The target was the glutaredoxin domain-containing protein from Rhodosorus marinus.

Target sequence: MAARNTEMIFKDCLRESVVIFCTSSCNSTREVRYELAVAREGIPGVRKSTVVHLDRIRGGRALRKYLVETTNVKSGPIVFIDGKLVGSADEVKRLYRAGELRGMIAEAVRKSRLRRGHSSSVQYDSQLPIVSQDA

Starting minibinder: SGLTRRERYRRATREAVAHVRAARAQDRALGQPVNPPDDPEEMIDFIYVHNRYNGFAVTLEDAAAIFEEVLADE

Folding the sequences together gives this model.
Amino acid sequence: MAARNTEMIFKDCLRESVVIFCTSSCNSTREVRYELAVAREGIPGVRKSTVVHLDRIRGGRALRKYLVETTNVKSGPIVFIDGKLVGSADEVKRLYRAGELRGMIAEAVRKSRLRRGHSSSVQYDSQLPIVSQDA
Amino acid sequence: SGLTRRERYRRATREAVAHVRAARAQDRALGQPVNPPDDPEEMIDFIYVHNRYNGFAVTLEDAAAIFEEVLADE
């Protein structure tokens, strides 16, 4: 029951084009947010990255455990683009420096628009007490 | 280029400030809610990381002061 509930919350988070699961106020997360912000600049229809603060939400410890178990990312932010694991800060930085990050975001935006043509629940975003989006 | 270190610092800071101003203006124009309102952590983080990536060892306190000047100009 609890594990299935966590998995459903996780899957609903991944409906967003770019998702960052993090513990608040770490430098690695600051770098990831910066790199994603630069990379997405000027993409038509792009939304801010969805930031899920695991230390600030109900069920965040269970979600953290689930993420570590399923992704093998043991420390730092856990980043998904287009519902696909990118990794933590080192992988995002590598993609940023390689100039690949923007194309990944643009493709995620295109695919997200197609998915949003079908009914989906937005109540899961309202169940996260603190969900910030990059401005 | 012939820019001094201080001139390069000011250039990096202007770039970060321009991004922050544009992002805030876009949020207002689109009517997007800020959650938390204003999201100062993101704006401060952007200034902080941008300057450090340009070779300047700014602190988060320095970045926060720069952001406060942006707010004061609005």
């Amino acid at each position: 029951m609890a594990a299935r509930n966590t998995e459903m919350i996780f899957k609903d988070c991944l409906r967003e084009s770019v998702v960052i699961f993090c513990t608040s106020s770490c430098n690695s997360t600051r770098e990831v947010r910066y790199e994603l912000a630069v990379a997405r600049e000027g993409i038509p229809g792009v939304r801010k990255s969805t930031v899920v603060h695991l230390d600030r939400i109900r069920g965040g410890r269970a979600l953290r455990k689930y993420l570590v178990e399923t992704t093998n990312v043991k420390s730092g932010p856990i980043v998904f683009i287009d519902g696909k694991l990118v990794g933590s800060a080192d992988e995002v930085k590598r993609l940023y420096r390689a100039g690949e990050l923007r194309g990944m975001i643009a493709e995620a935006v295109r695919k997200s628009r197609l998915r949003r043509g079908h009914s989906s629940s937005v109540q899961y975003d309202s169940q996260l007490p603190i969900v910030s989006q990059d401005a | 280029s012939g820019l001094t270190r201080r001139e390069r610092y000011r250039r990096a800071t202007r770039e970060a400030v321009a991004h922050v101003r544009a992002a805030r203006a876009q949020d207002r124009a689109l009517g997007q809610p800020v959650n938390p309102p204003d999201d100062p952590e993101e704006m401060i983080d952007f200034i902080y990381v941008h300057n450090r990536y340009n070779g300047f060892a700014v602190t988060l306190e320095d970045a926060a002061a720069i952001f406060e000047e942006v707010l004061a100009d609005e």

All structures and binding outcomes here were computed, not measured.

## Round 1: Val49

With Val49 mutated to Ser in the binder's second helix, predicted affinity fell. Valine had packed against target Arg30, Glu31 and Tyr34, whereas serine reached only Tyr34. The binder shifted and lost salt bridges to target Arg40 and Arg56. A small polar side chain probably filled this spot poorly.

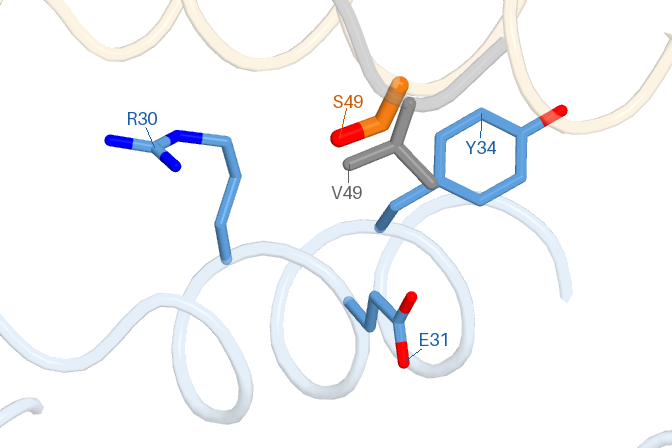
Val49 to Ser near target Arg30, Glu31 and Tyr34, with the old side chain gray, the new one orange and target residues blue. Each close-up shows one of several predicted models, with close polar atoms joined by dashes; the text follows the consensus of the predictions, so the two can differ.

## Round 2: Asp27

Asp27 to Asn, in helix 1, was predicted to underperform the baseline badly. Aspartate had formed a salt bridge with target Lys48, and the variant could not be placed reliably. Asparagine is similar in shape but neutral, which suggested that the charge mattered.

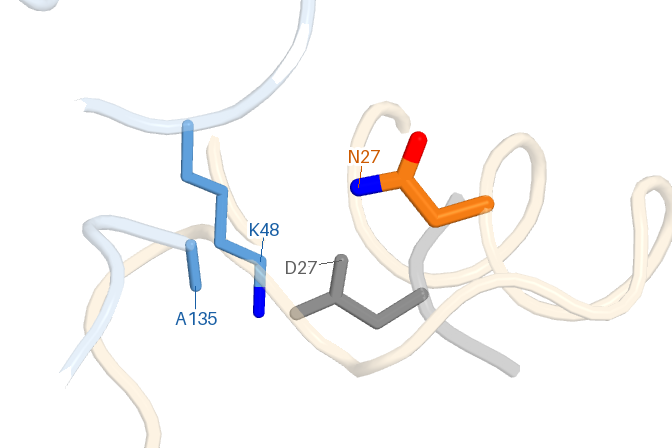
Asp27 to Asn, overlaid on the baseline pose, near target Lys48 and Ala135.

## Round 3: Phe46

Phe46 to Tyr, in helix 2, was expected to impair binding severely. Phenylalanine had covered target Tyr34, Ala37 and Val38, but tyrosine kept only Tyr34, and salt bridges rearranged as the binder moved. The added hydroxyl probably suited this nonpolar patch poorly.

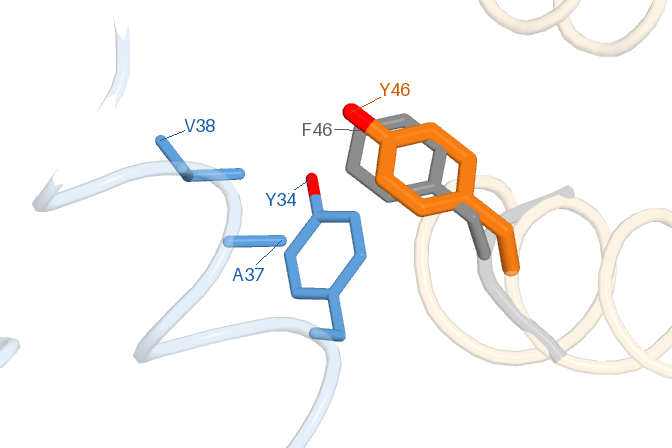
Phe46 to Tyr beside target Tyr34, Ala37 and Val38.

## Round 4: Pro33 and Asp39

After the loop mutations Pro33 to Trp and Asp39 to Asn, modelled binding moved downward. Proline had grazed target Lys48 and aspartate had paired with target Arg33, while neither replacement held a lasting contact. Either the lost charge or an altered loop shape could have been responsible.

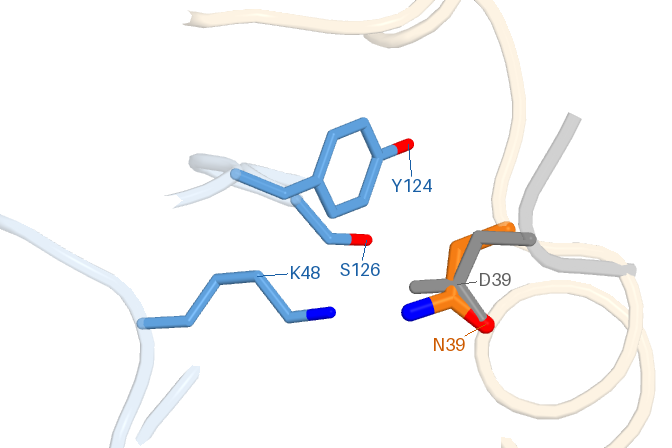
Asp39 to Asn, with the old binder overlaid on the new pose, and target Lys48, Tyr124 and Ser126.

## Round 5: Asp27

Asp27 to Val left predicted affinity heavily compromised. Valine could not replace the salt bridge to target Lys48, and no dependable binding mode emerged. Polar and nonpolar replacements had now fared alike, again pointing to the negative charge.

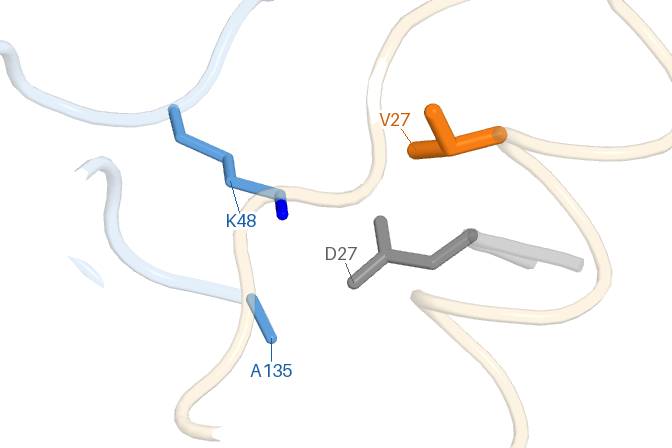
Asp27 to Val, overlaid on the baseline pose, near target Lys48 and Ala135.

## Round 6: His19

Against the baseline, His19 to Trp in helix 1 raised predicted affinity and was kept. Histidine had only brushed target Ala37 and Glu41; tryptophan packed against both, plus Val38. The larger ring probably buried more of this patch. In the shifted pose, binder Asn35 reached target Lys48 and Ala135, while the salt bridges from binder Asp39 and Glu41 to target Arg33 and Arg56 disappeared.

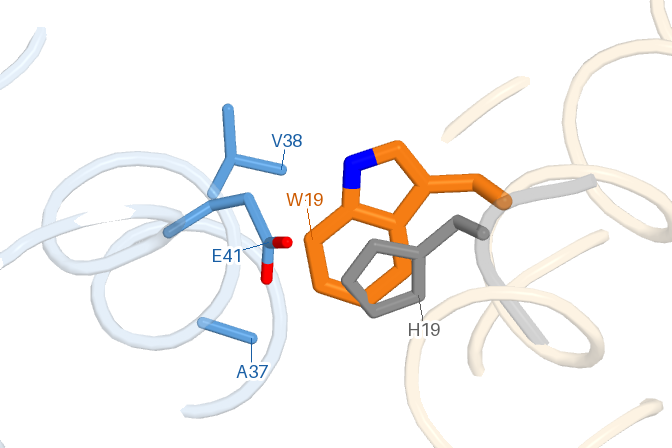
His19 to Trp beside target Ala37, Val38 and Glu41.

## Round 7: Pro33 and Tyr53

With Pro33 to Ser in the loop and Tyr53 to Arg in helix 2, computed affinity dropped. Tyrosine had rested against target Tyr34, Glu35 and Tyr96 and hydrogen-bonded to Glu35. Arginine gained salt bridges to target Glu31 and Glu35 but lost Tyr96, and binder Ser33 and Asn35 were out of steady contact with target Lys48. The new charge pairs apparently did not offset the lost ring or the disturbed loop.

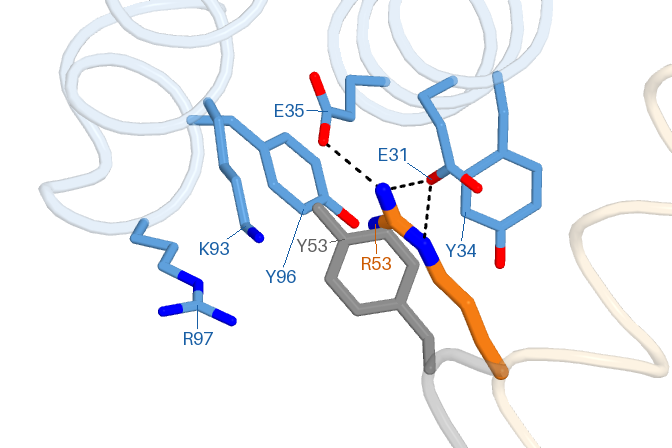
Tyr53 to Arg among target Glu31, Tyr34, Glu35, Lys93, Tyr96 and Arg97.

## Round 8: Ala23 and Val49

Ala23 to Leu with Val49 to Asn fell far short of the baseline in the prediction, leaving the binder's placement uncertain. Ala23, in helix 1, had made no stable contact, while Val49 had sat against target Arg30, Glu31 and Tyr34. A second polar replacement at position 49 echoed round 1, although leucine's bulk may also have contributed.

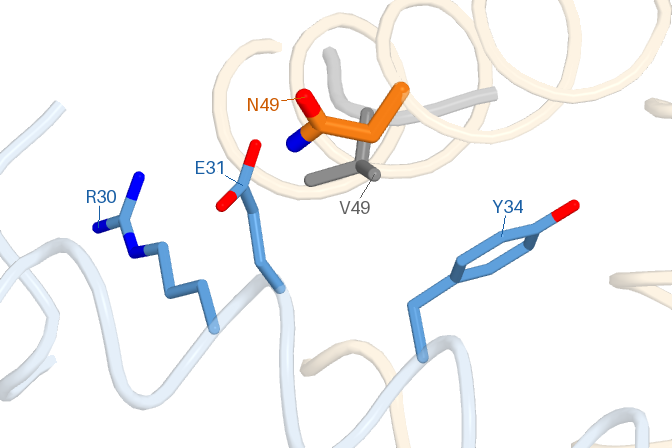
Val49 to Asn beside target Arg30, Glu31 and Tyr34.

## Round 9: Ala22 and Gln26

Ala22 to Arg and Gln26 to Arg, both in helix 1, were predicted to improve binding and joined the baseline. Glutamine had just skimmed target Glu41, whereas Arg26 packed against it and formed a salt bridge. Position 22 had no steady partner before or after, making Arg26 the likelier contributor, though it was not tested alone. The shifted binder also brought Ala23 against target Glu41 and let its Gln32 hydrogen-bond to the backbone of target Ile43 and Gly45.

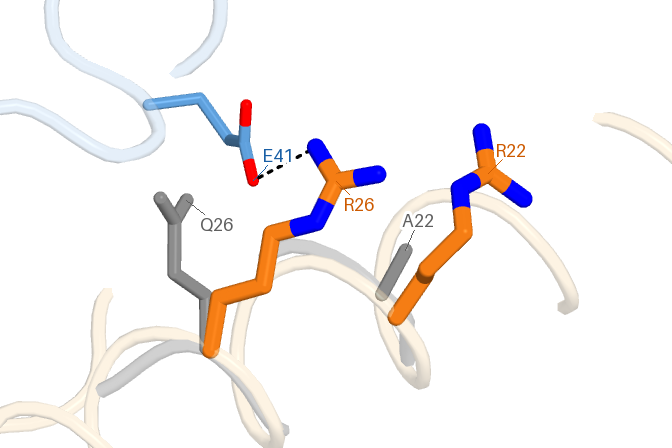
Gln26 to Arg and Ala22 to Arg, with the old binder overlaid on the new pose, and target Glu41.

## Round 10: Asn35 and Tyr53

After Asn35 to Gly and Tyr53 to Ala, modelled binding moved sharply downward, with no convincing complex. The loop asparagine had leaned on target Arg40, and the tyrosine had engaged target Tyr34 and Glu35. Stripping both side chains probably removed too much interface, and glycine may have loosened the loop.

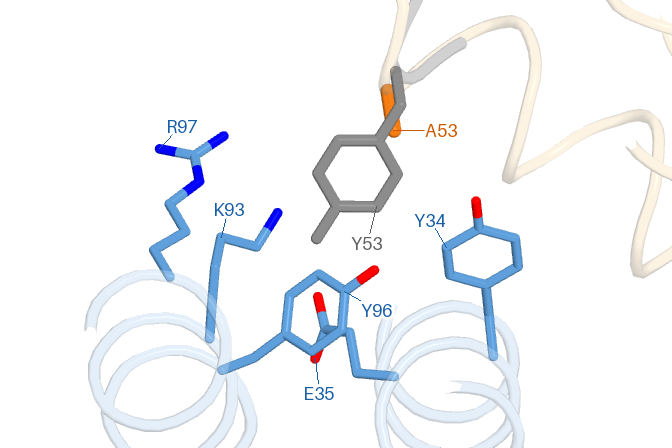
Tyr53 to Ala, overlaid on the baseline pose, near target Tyr34, Glu35, Lys93, Tyr96 and Arg97.

## Round 11: Ile47 and Tyr48

For Ile47 to Val with Tyr48 to Phe, both in helix 2, predicted affinity was compromised. Phenylalanine still packed against target Asn27 and Arg30 but lacked tyrosine's hydrogen bond to Asn27. Binder Gln32 also lost its bond to the backbone of target Val46. Position 47 held no target contact either way, though shortening it might have altered the binder's own packing.

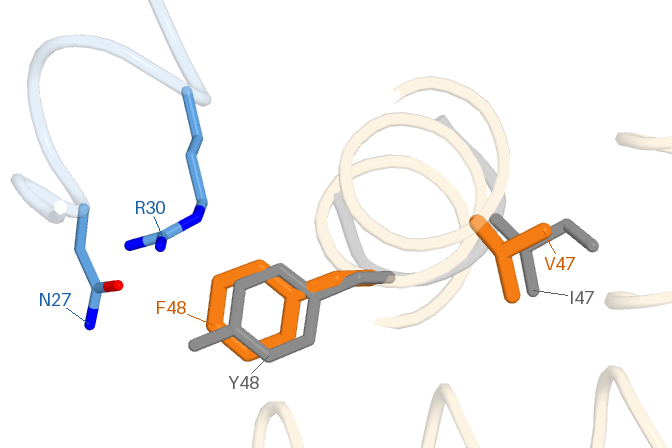
Tyr48 to Phe and Ile47 to Val, with target Asn27 and Arg30.

## Round 12: Val34 and Pro36

Relative to the baseline, the loop mutations Val34 to Asn and Pro36 to Ala raised predicted affinity, and both were carried forward. Neither original residue had a stable target contact. Asn34 only grazed target Lys48, but the backbone of Ala36 hydrogen-bonded to it. Binder Asn35 gained hydrogen bonds to target Arg40 and Val46, while binder Arg26 and Gln32 gave up some contact. Replacing proline frees a backbone NH and relaxes the chain, which plausibly helped the loop fit, although neither mutation was isolated.

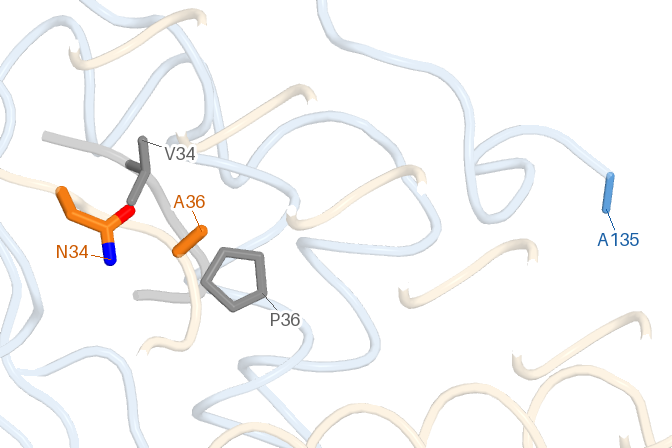
Pro36 to Ala and Val34 to Asn, with target Ala135.

## Round 13: Asn35 and His50

With Asn35 to Tyr and His50 to Ile introduced, predicted affinity plunged, and the binder found no reliable placement. Asn35 had hydrogen-bonded to the backbone of target Val46 and Lys48, and His50, in helix 2, had packed against and hydrogen-bonded to target Tyr34. Tyrosine was probably too bulky for the loop site, and isoleucine's side chain cannot hydrogen-bond, so either could have hurt.

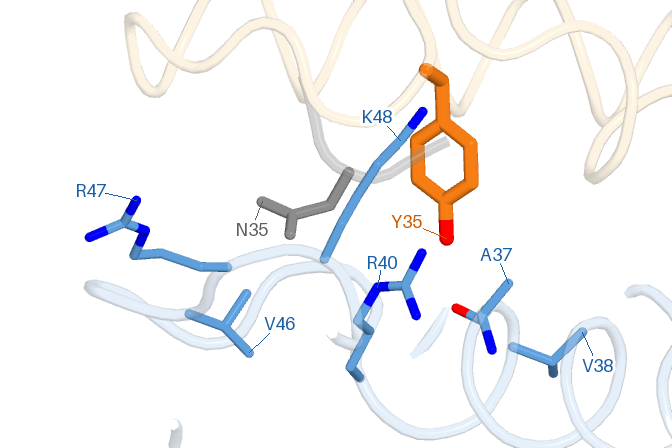
Asn35 to Tyr, overlaid on the baseline pose, near target Arg40, Val46, Arg47 and Lys48.

## Round 14: Ala23 and Tyr48

Ala23 to Val with Tyr48 to Lys underperformed the baseline in the model. Valine preserved alanine's contact with target Glu41, but lysine lost the ring's packing against target Arg30 and scarcely reached Asn27. Binder Leu30 also left target Gly42. A positive charge near target Arg30 was a plausible liability, though valine could not be cleared.

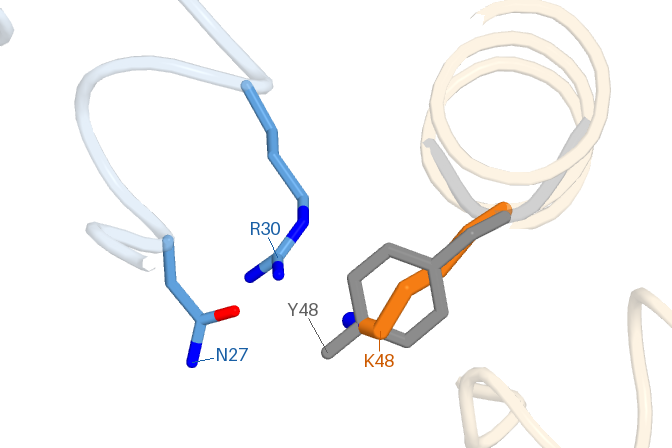
Tyr48 to Lys near target Asn27 and Arg30.

## Round 15: Leu60

Leu60 to Ile, in helix 3, made little difference to predicted binding, so leucine stayed. Both isomers packed against target Arg30, suggesting that either shape served. New contacts elsewhere, with target Arg47 and Ala135, brought no evident benefit.

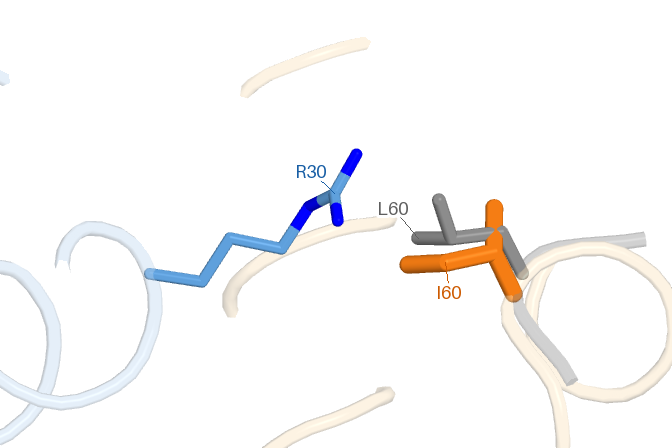
Leu60 to Ile beside target Arg30.

## Round 16: Tyr48 and Ala57

After Tyr48 to Phe and Ala57 to Asp, modelled binding stayed about level, and neither was kept. Phenylalanine retained the packing against target Arg30 and added Asn27, while loop position 57 remained without a steady partner. Unlike in round 11, the baseline tyrosine had no hydrogen bond to the target to lose, which may explain the different result.

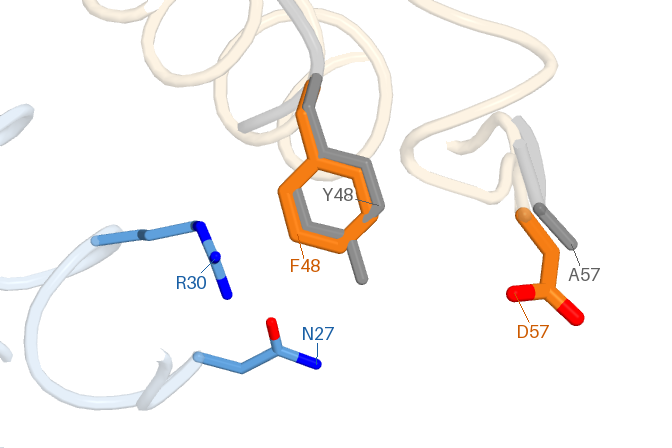
Tyr48 to Phe and Ala57 to Asp, with target Asn27 and Arg30.

## What the predictions favored

The best design came from round 12 and was predicted to bind far better than the start. It carried His19 to Trp, Ala22 to Arg, Gln26 to Arg, Val34 to Asn and Pro36 to Ala.

Final binder: SGLTRRERYRRATREAVAWVRRARARDRALGQPNNAPDDPEEMIDFIYVHNRYNGFAVTLEDAAAIFEEVLADE

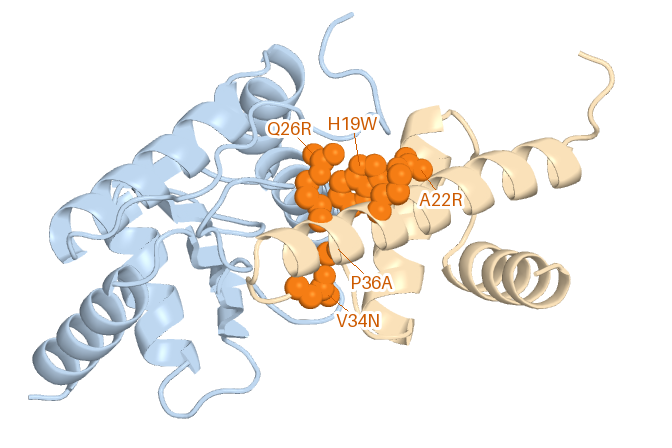
The final complex, with the target pale blue, the binder pale orange and the changed side chains as orange spheres.

The predictions favored nonpolar and aromatic coverage of the target helix around Tyr34 and Val38, supplied by binder Trp19, Phe46, Val49 and Tyr53. Binder His50 and Tyr53 added hydrogen bonds to target Tyr34 and Glu35. Target Arg30 was met by the binder's acidic Asp45, an aromatic ring at 48, and leucine or isoleucine at 60.

They also favored complementary charges, with binder Arg26 facing target Glu41 and an acid near target Lys48. That acid was binder Asp27 at first, with Asp38 and Glu42 taking over in the final pose. A binder loop able to hydrogen-bond through Gln32, Asn35 and the Ala36 backbone suited the target stretch from Arg40 to Lys48.

The clearest things to avoid in the binder were neutralizing Asp27 in the starting pose, adding a hydroxyl to Phe46 and making Val49 polar. Paired mutations also argued, less directly, against replacing Asn35 or His50 and against removing the rings at 48 and 53.